# Side-chain chemistry of a minibinder against a Vibrio DUF5329 protein

The site on this DUF5329 domain-containing protein from Vibrio mixes acidic and basic side chains with exposed aromatic and aliphatic ones, spread over helices and an adjoining loop. A binder must cover the nonpolar surface without stranding charges away from water. All structures and binding effects here are computed rather than measured.

Target sequence: MKKFIGLLLLVSTMSDASPTSDQEITALLNVLQHSDCQFERSGTWYSGERAAAHLQDKWDYAKDEIDSSETFIRKIATGSWLTGSSYHVKCDQTMTTSAQWLNTQLQQLRTSQQSSPADSLQ

Starting design, a helical minibinder of 92 residues: NIISKLKDKLKKLSKSKKNDFEEQEDVLEAAMDAAFGFFDDSSDDKEKKKEFRKILKEFMTKFKDAKDSKSPEKIKKLMEKFAERMEELQSQ

The two are predicted to dock like this:
Amino acid sequence: MKKFIGLLLLVSTMSDASPTSDQEITALLNVLQHSDCQFERSGTWYSGERAAAHLQDKWDYAKDEIDSSETFIRKIATGSWLTGSSYHVKCDQTMTTSAQWLNTQLQQLRTSQQSSPADSLQ
Amino acid sequence: NIISKLKDKLKKLSKSKKNDFEEQEDVLEAAMDAAFGFFDDSSDDKEKKKEFRKILKEFMTKFKDAKDSKSPEKIKKLMEKFAERMEELQSQ
């Protein structure tokens, strides 16, 4: 008599997948928060800490609608939809739009993860 | 969904302990700007988009006035009126 052994193996493999959009957006806000840059919103300049808090508030509200870091930059961090004005970032006398600056930071984050297992330094 | 989420945010803020009124204004501006941005992108109804934007801008103007008066009762009434207008907009 052969025994039926029903073995259901659920194998969850942790692959070397790219970071989630939530992880990337959190990293972008952390970079802004700790920067020496100034953030301009509606004619007023804010520290990186205040700017990160503002973008965090927008993201917290709309988190379920944000499915990519590119959408976060476009919909949350680009500017005010109500006024139609863009946000700006000024670092070391260089001023760019918030969207340009954050896209640069995003590409730097992705390049760093693509080329280095530096996360294993712990 | 976006409009319902904004109504819920307003209810939470109206029930919280006193915070810095300027901080409350910043939080509301962030929420309303995000709400309009996603509604504008996801809707084909130009007249409804225009109405939504108008309602949000009117609310922020009136909130600034109510904040300056430092009257919790005025802020509560304003939030109730805004929630009613959002309900009407959703039913269109």

Each candidate is made from, and compared with, the parent: the best design so far.

## 1. D33P/R53H

Binder D33 forms a salt bridge with target K58 and hydrogen-bonds to the target loop at S80 and the W81 and L82 backbone. Binder R53 lies against target L82 and hydrogen-bonds to its backbone. The predicted effect on affinity is strongly detrimental, and the parent stays. No reliable complex emerges. Proline probably disrupts helix 2 and its polar contacts, though either change could contribute.

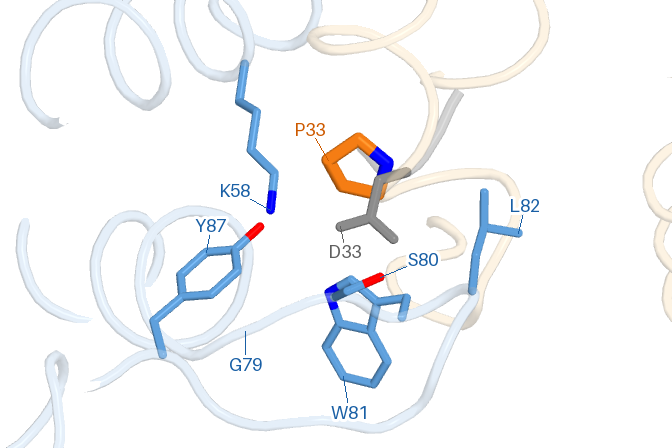
D33P laid onto the parent's pose near target K58, S80, W81 and L82, with the old side chain gray, the new one orange and target residues blue. Dashes in these pictures mark polar contacts in a single prediction; a bond that most other predictions lack is treated as absent in the text.

## 2. D41E

Binder D41 forms a salt bridge with target K75. The modelled hold on the target is neither tighter nor looser, so the change is dropped. Glutamate keeps K75 and also reaches target R74, but the extra ion pair apparently adds little.

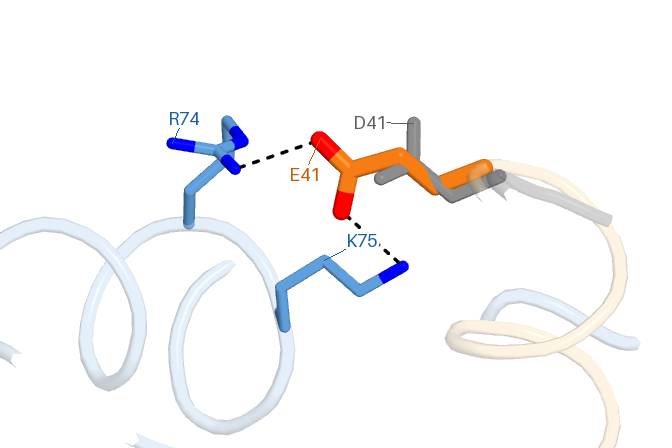
D41E beside target R74 and K75.

## 3. V27S

Binder V27 only grazes target D57. Predicted binding is preserved in this mutant, and the parent stays. Serine makes equally little contact, suggesting that neither short side chain engages the acid.

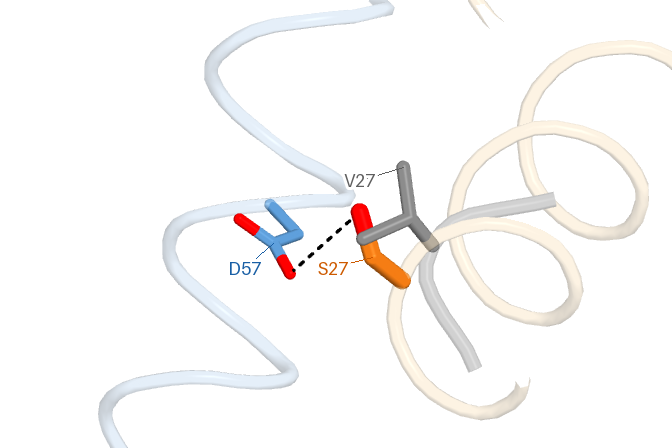
V27S beside target D57.

## 4. R53N/K57I

In binder helix 3, R53 bonds to the backbone of target L82, while K57 only brushes that leucine. Our model suggests that the pair greatly hinders recognition, and it is discarded. The binder cannot be placed with confidence. Both new residues favor helices less than those they replace, which may contribute.

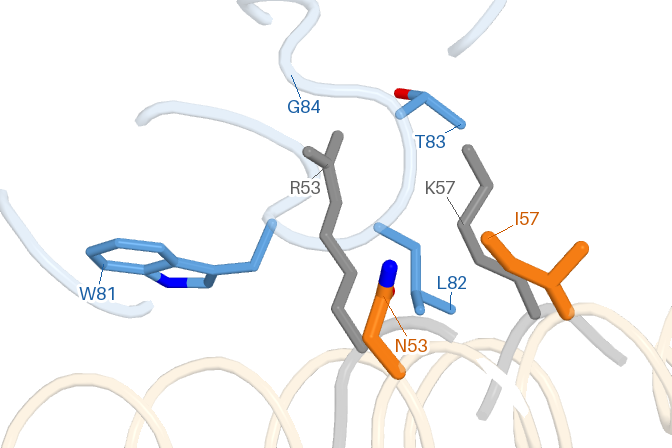
R53N/K57I near target W81, L82, T83 and G84.

## 5. R53I

Binder R53, with its contacts to target L82, now changes alone. The expected effect on affinity is detrimental, and the parent stays. Isoleucine scarcely reaches target W81, and binder I2, K5 and L6 lose backbone-mediated hydrogen bonds with target Y61. The branched, nonpolar side chain may shift how the whole binder sits.

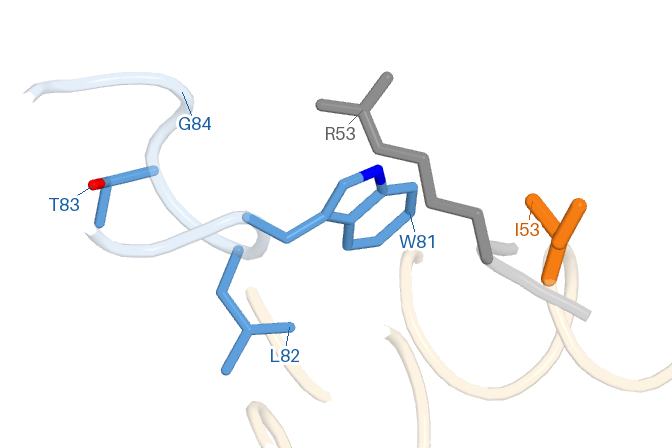
R53I near target W81 and L82.

## 6. R53Q

Glutamine replaces the same binder arginine beside target L82. The computed grip is about the same, and arginine is retained. Q53 makes no lasting target contact, so the arginine's contacts appear dispensable. The isoleucine penalty therefore probably reflects what was introduced more than what was removed.

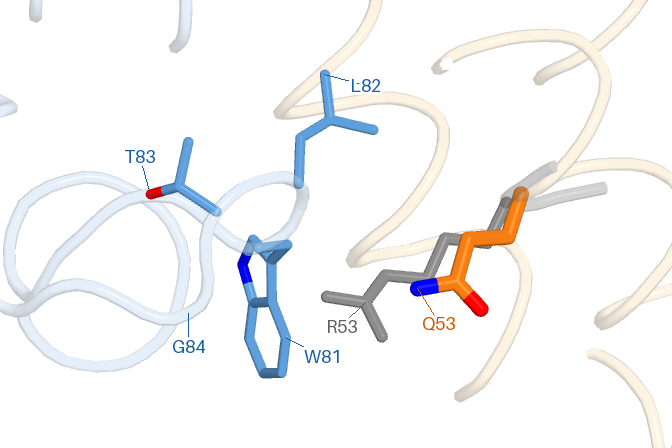
R53Q near target W81 and L82.

## 7. D33N/R53K

This candidate neutralizes binder D33, the partner of target K58, and shortens binder R53 beside target L82. Predicted binding is diminished, and neither change is kept. N33 retains the hydrogen bonds to the loop but loses the salt bridge, while K53 still touches L82. The missing charge is the likelier cause, although it is not tested alone.

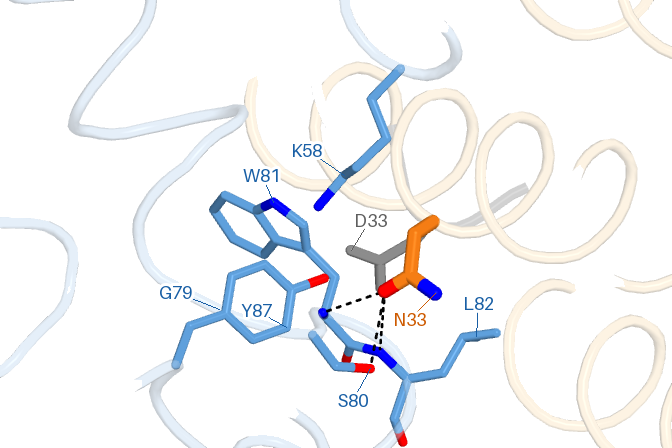
D33N among target K58, S80, W81 and L82.

## 8. D26S/F36Y

Binder D26 pairs with target R41 and R50, and binder F36 rests on target W81 and L82. Our model suggests that these changes enhance recognition, and the candidate becomes the parent. S26 gives up the salt bridges, Y36 keeps the loop contacts, and binder I2 gains contact with target Y61. These contacts neither clearly explain the gain nor assign it to one change.

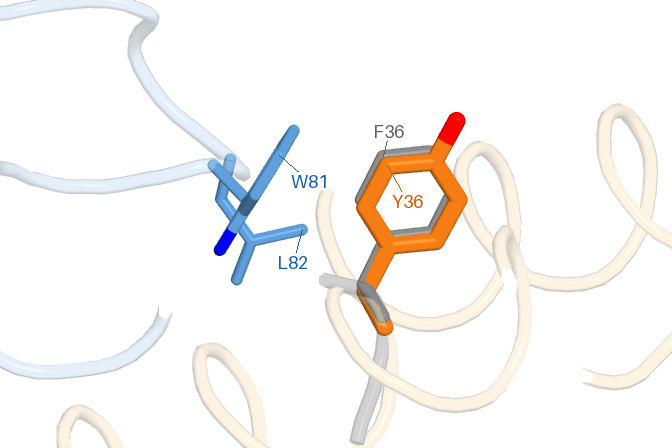
F36Y beside target W81 and L82.

## 9. D33K/F38V

Binder D33 engages target K58 and the loop, while binder F38 lies against target A62, E65, I66 and K75. The predicted effect on affinity is severely detrimental, and the parent stays. No dependable pose is found. Lysine would plausibly repel K58, and valine would cover less of the target helices.

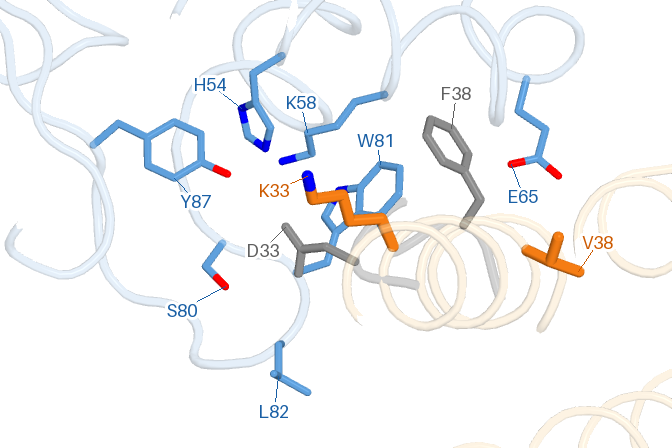
D33K/F38V near target K58, E65, S80, W81 and L82.

## 10. A31K

Binder A31 sits against target Y61. With lysine there, the modelled hold is looser, so alanine stays. K31 still touches Y61, but binder I2 no longer packs against that tyrosine, while binder M60 gains target L82. A long, charged side chain probably fits poorly beside the ring.

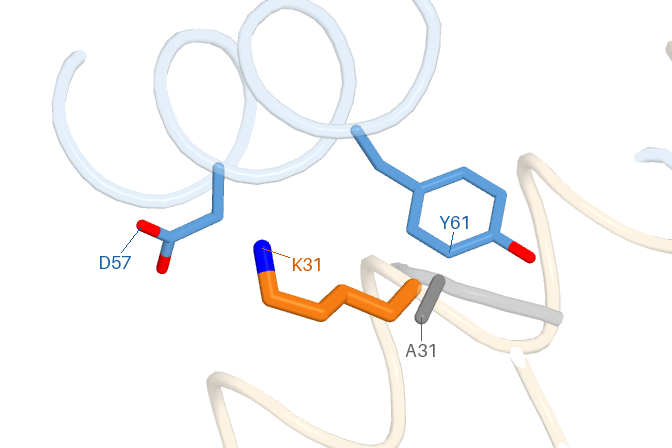
A31K beside target D57 and Y61.

## 11. V27K

Binder V27, at the margin of target D57, becomes lysine. Predicted binding is enhanced, and this mutant becomes the parent. K27 forms a salt bridge with D57, probably because it has the reach and charge that valine and serine lack. Binder K5 trades target Y61 for a salt bridge with target D64, binder K9 meets Y61, and binder D20 pairs with target R50.

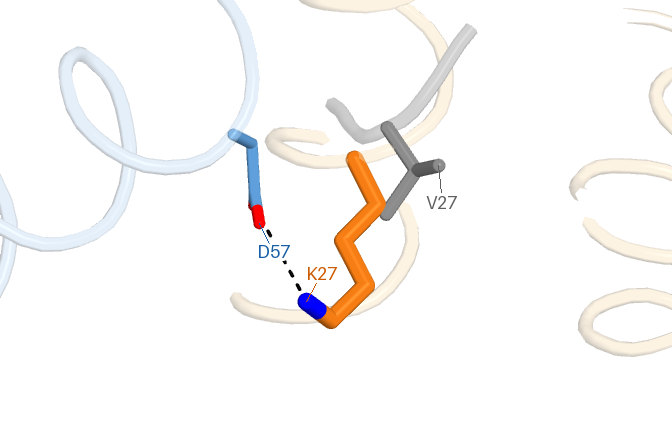
V27K beside target D57.

## 12. G37L

In the parent, binder G37 makes only glancing contact with target W81. Our model suggests that leucine improves recognition, and it is carried forward. L37 lies against target K75, and binder E25 gains a hydrogen bond to target Y46, although the salt bridge to target D64 is lost. Leucine likely fills empty space and steadies helix 2.

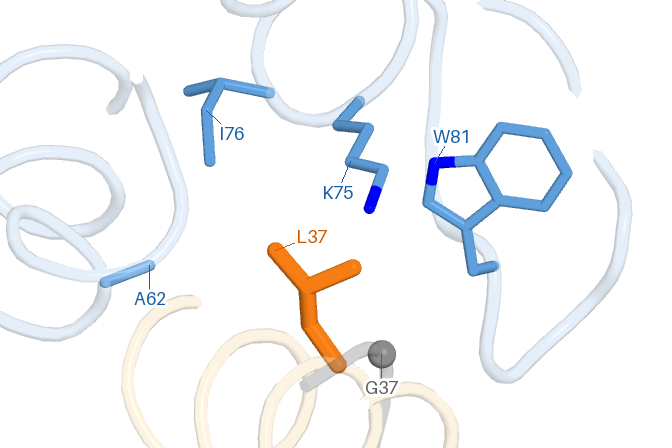
G37L among target A62, K75, I76 and W81.

## 13. K9E/L37D

Binder K9 touches target Y61, and binder L37 touches target K75. The expected effect on affinity is strongly detrimental, and both changes are dropped. E9 hydrogen-bonds to Y61 and D37 meets target W81, but binder L6 loses Y61 and binder D20 loses target R50. Aspartate may be costly to bury, and glutamate may be repelled by target acids around Y61; their shares are unresolved.

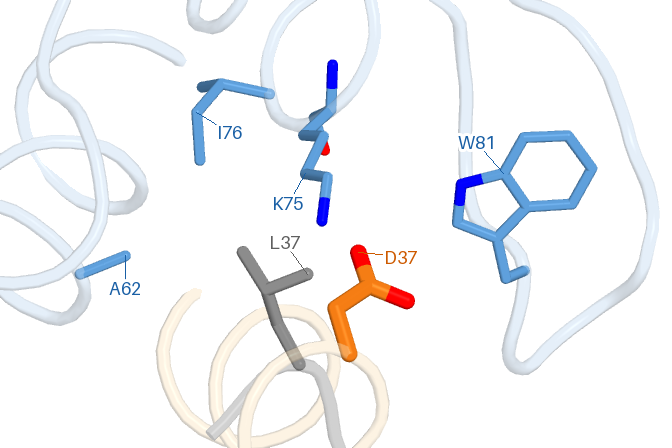
L37D among target A62, K75, I76 and W81.

## 14. A34M/D40Q

Binder A34 touches target Y61, whereas binder D40 has no persistent target partner. The computed hold is tighter, and both changes enter the parent. M34 spans target K58, Y61 and I76, Q40 remains unengaged, and binder L37 leaves target K75. Fuller packing by methionine is a plausible reason, but removing the charge at position 40 may also help.

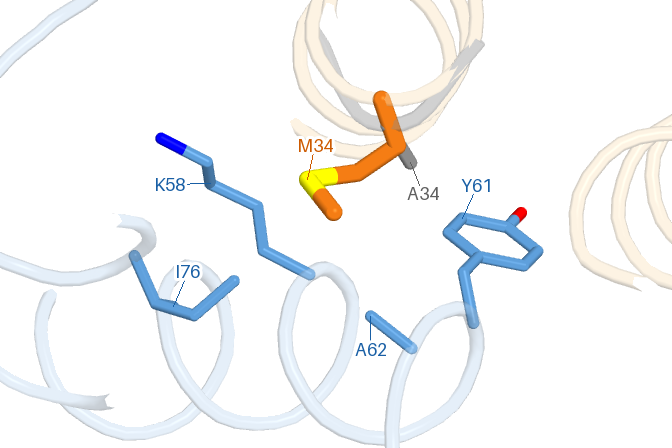
A34M among target K58, Y61, A62 and I76.

## 15. I2E/D33E

Binder I2 covers target Y61, A62 and E65, and binder D33 links target K58 to the loop. Predicted binding is diminished, and the parent stays. E2 sits near the like charge of target D64. E33 keeps hydrogen bonds to target S80 and W81 but loses the K58 salt bridge and the bond to the L82 backbone. Repulsion and excess length could both contribute.

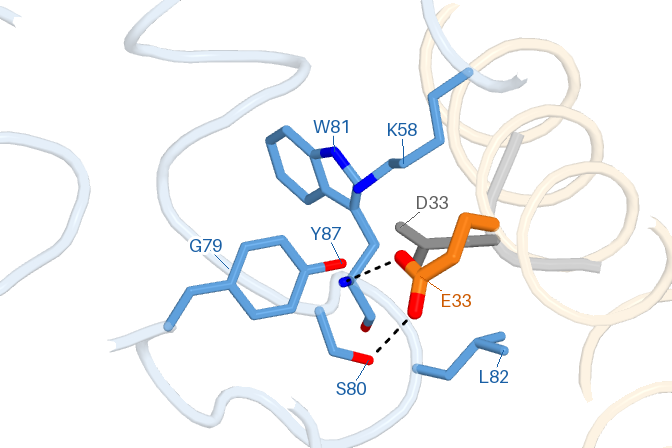
D33E among target K58, S80, W81 and L82.

## 16. E22D/K57L

Binder E22 forms a salt bridge with target R50, while binder K57 has no stable target contact. Our model suggests that the pair leaves recognition essentially unaffected, and it is not adopted. D22 hardly reaches R50, and L57 stays unengaged. This ion pair seems to matter little, perhaps because binder D20 also pairs with R50.

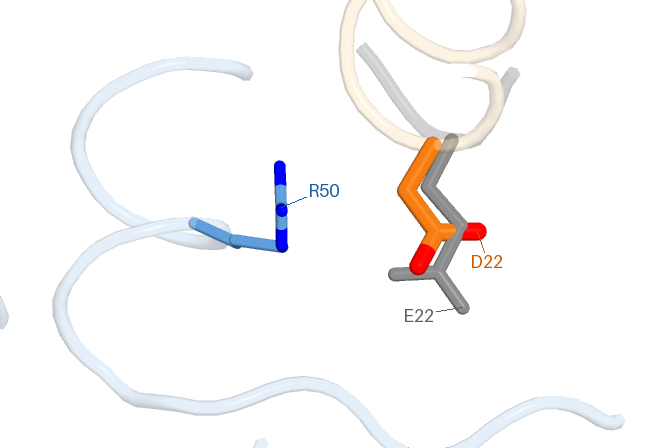
E22D beside target R50.

## What the predictions favor

The best design is candidate 14, which carries D26S/V27K/A34M/F36Y/G37L/D40Q. It is predicted to bind far better than the starting design, with a confidently modelled interface.

Final sequence: NIISKLKDKLKKLSKSKKNDFEEQESKLEAAMDMAYLFFQDSSDDKEKKKEFRKILKEFMTKFKDAKDSKSPEKIKKLMEKFAERMEELQSQ

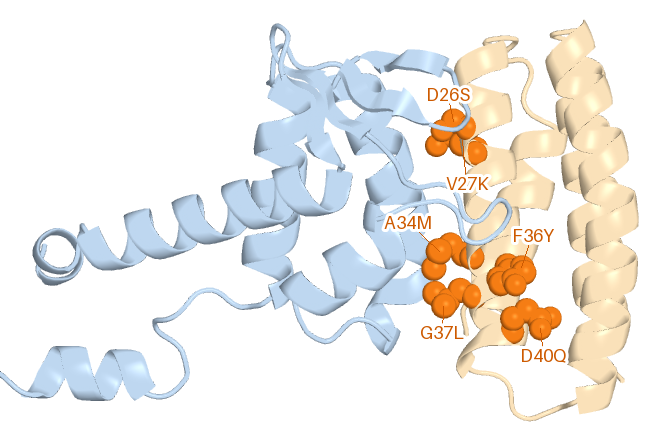
The final complex, with the target pale blue, the binder pale orange and side chains that differ from the start as orange spheres.

The predictions favor an interface built on binder helix 2, with aspartate at position 33. Its length and charge let it pair with target K58 while hydrogen-bonding to the S80–L82 loop. Every candidate replacing it fares worse, though each also carries a second change.

Around that aspartate, the favored binder is mostly nonpolar: a small alanine at 31 against target Y61, methionine at 34 reaching target I76, and tyrosine at 36 and leucine at 37 against target W81. Binder I2, K5, L6 and K9 also cover Y61, while binder M32, L56 and M60 surround target L82. Lysine at binder position 27, opposite target D57, is favored, whereas adding or removing salt bridges to the target's arginines brings no consistent gain or loss.

The predictions argue against lysine at binder position 31 and isoleucine at 53, where glutamine is tolerated. Less certainly, because the evidence comes from paired changes, they also disfavor shrinking binder F38 and placing acids at binder positions 2, 9 or 37.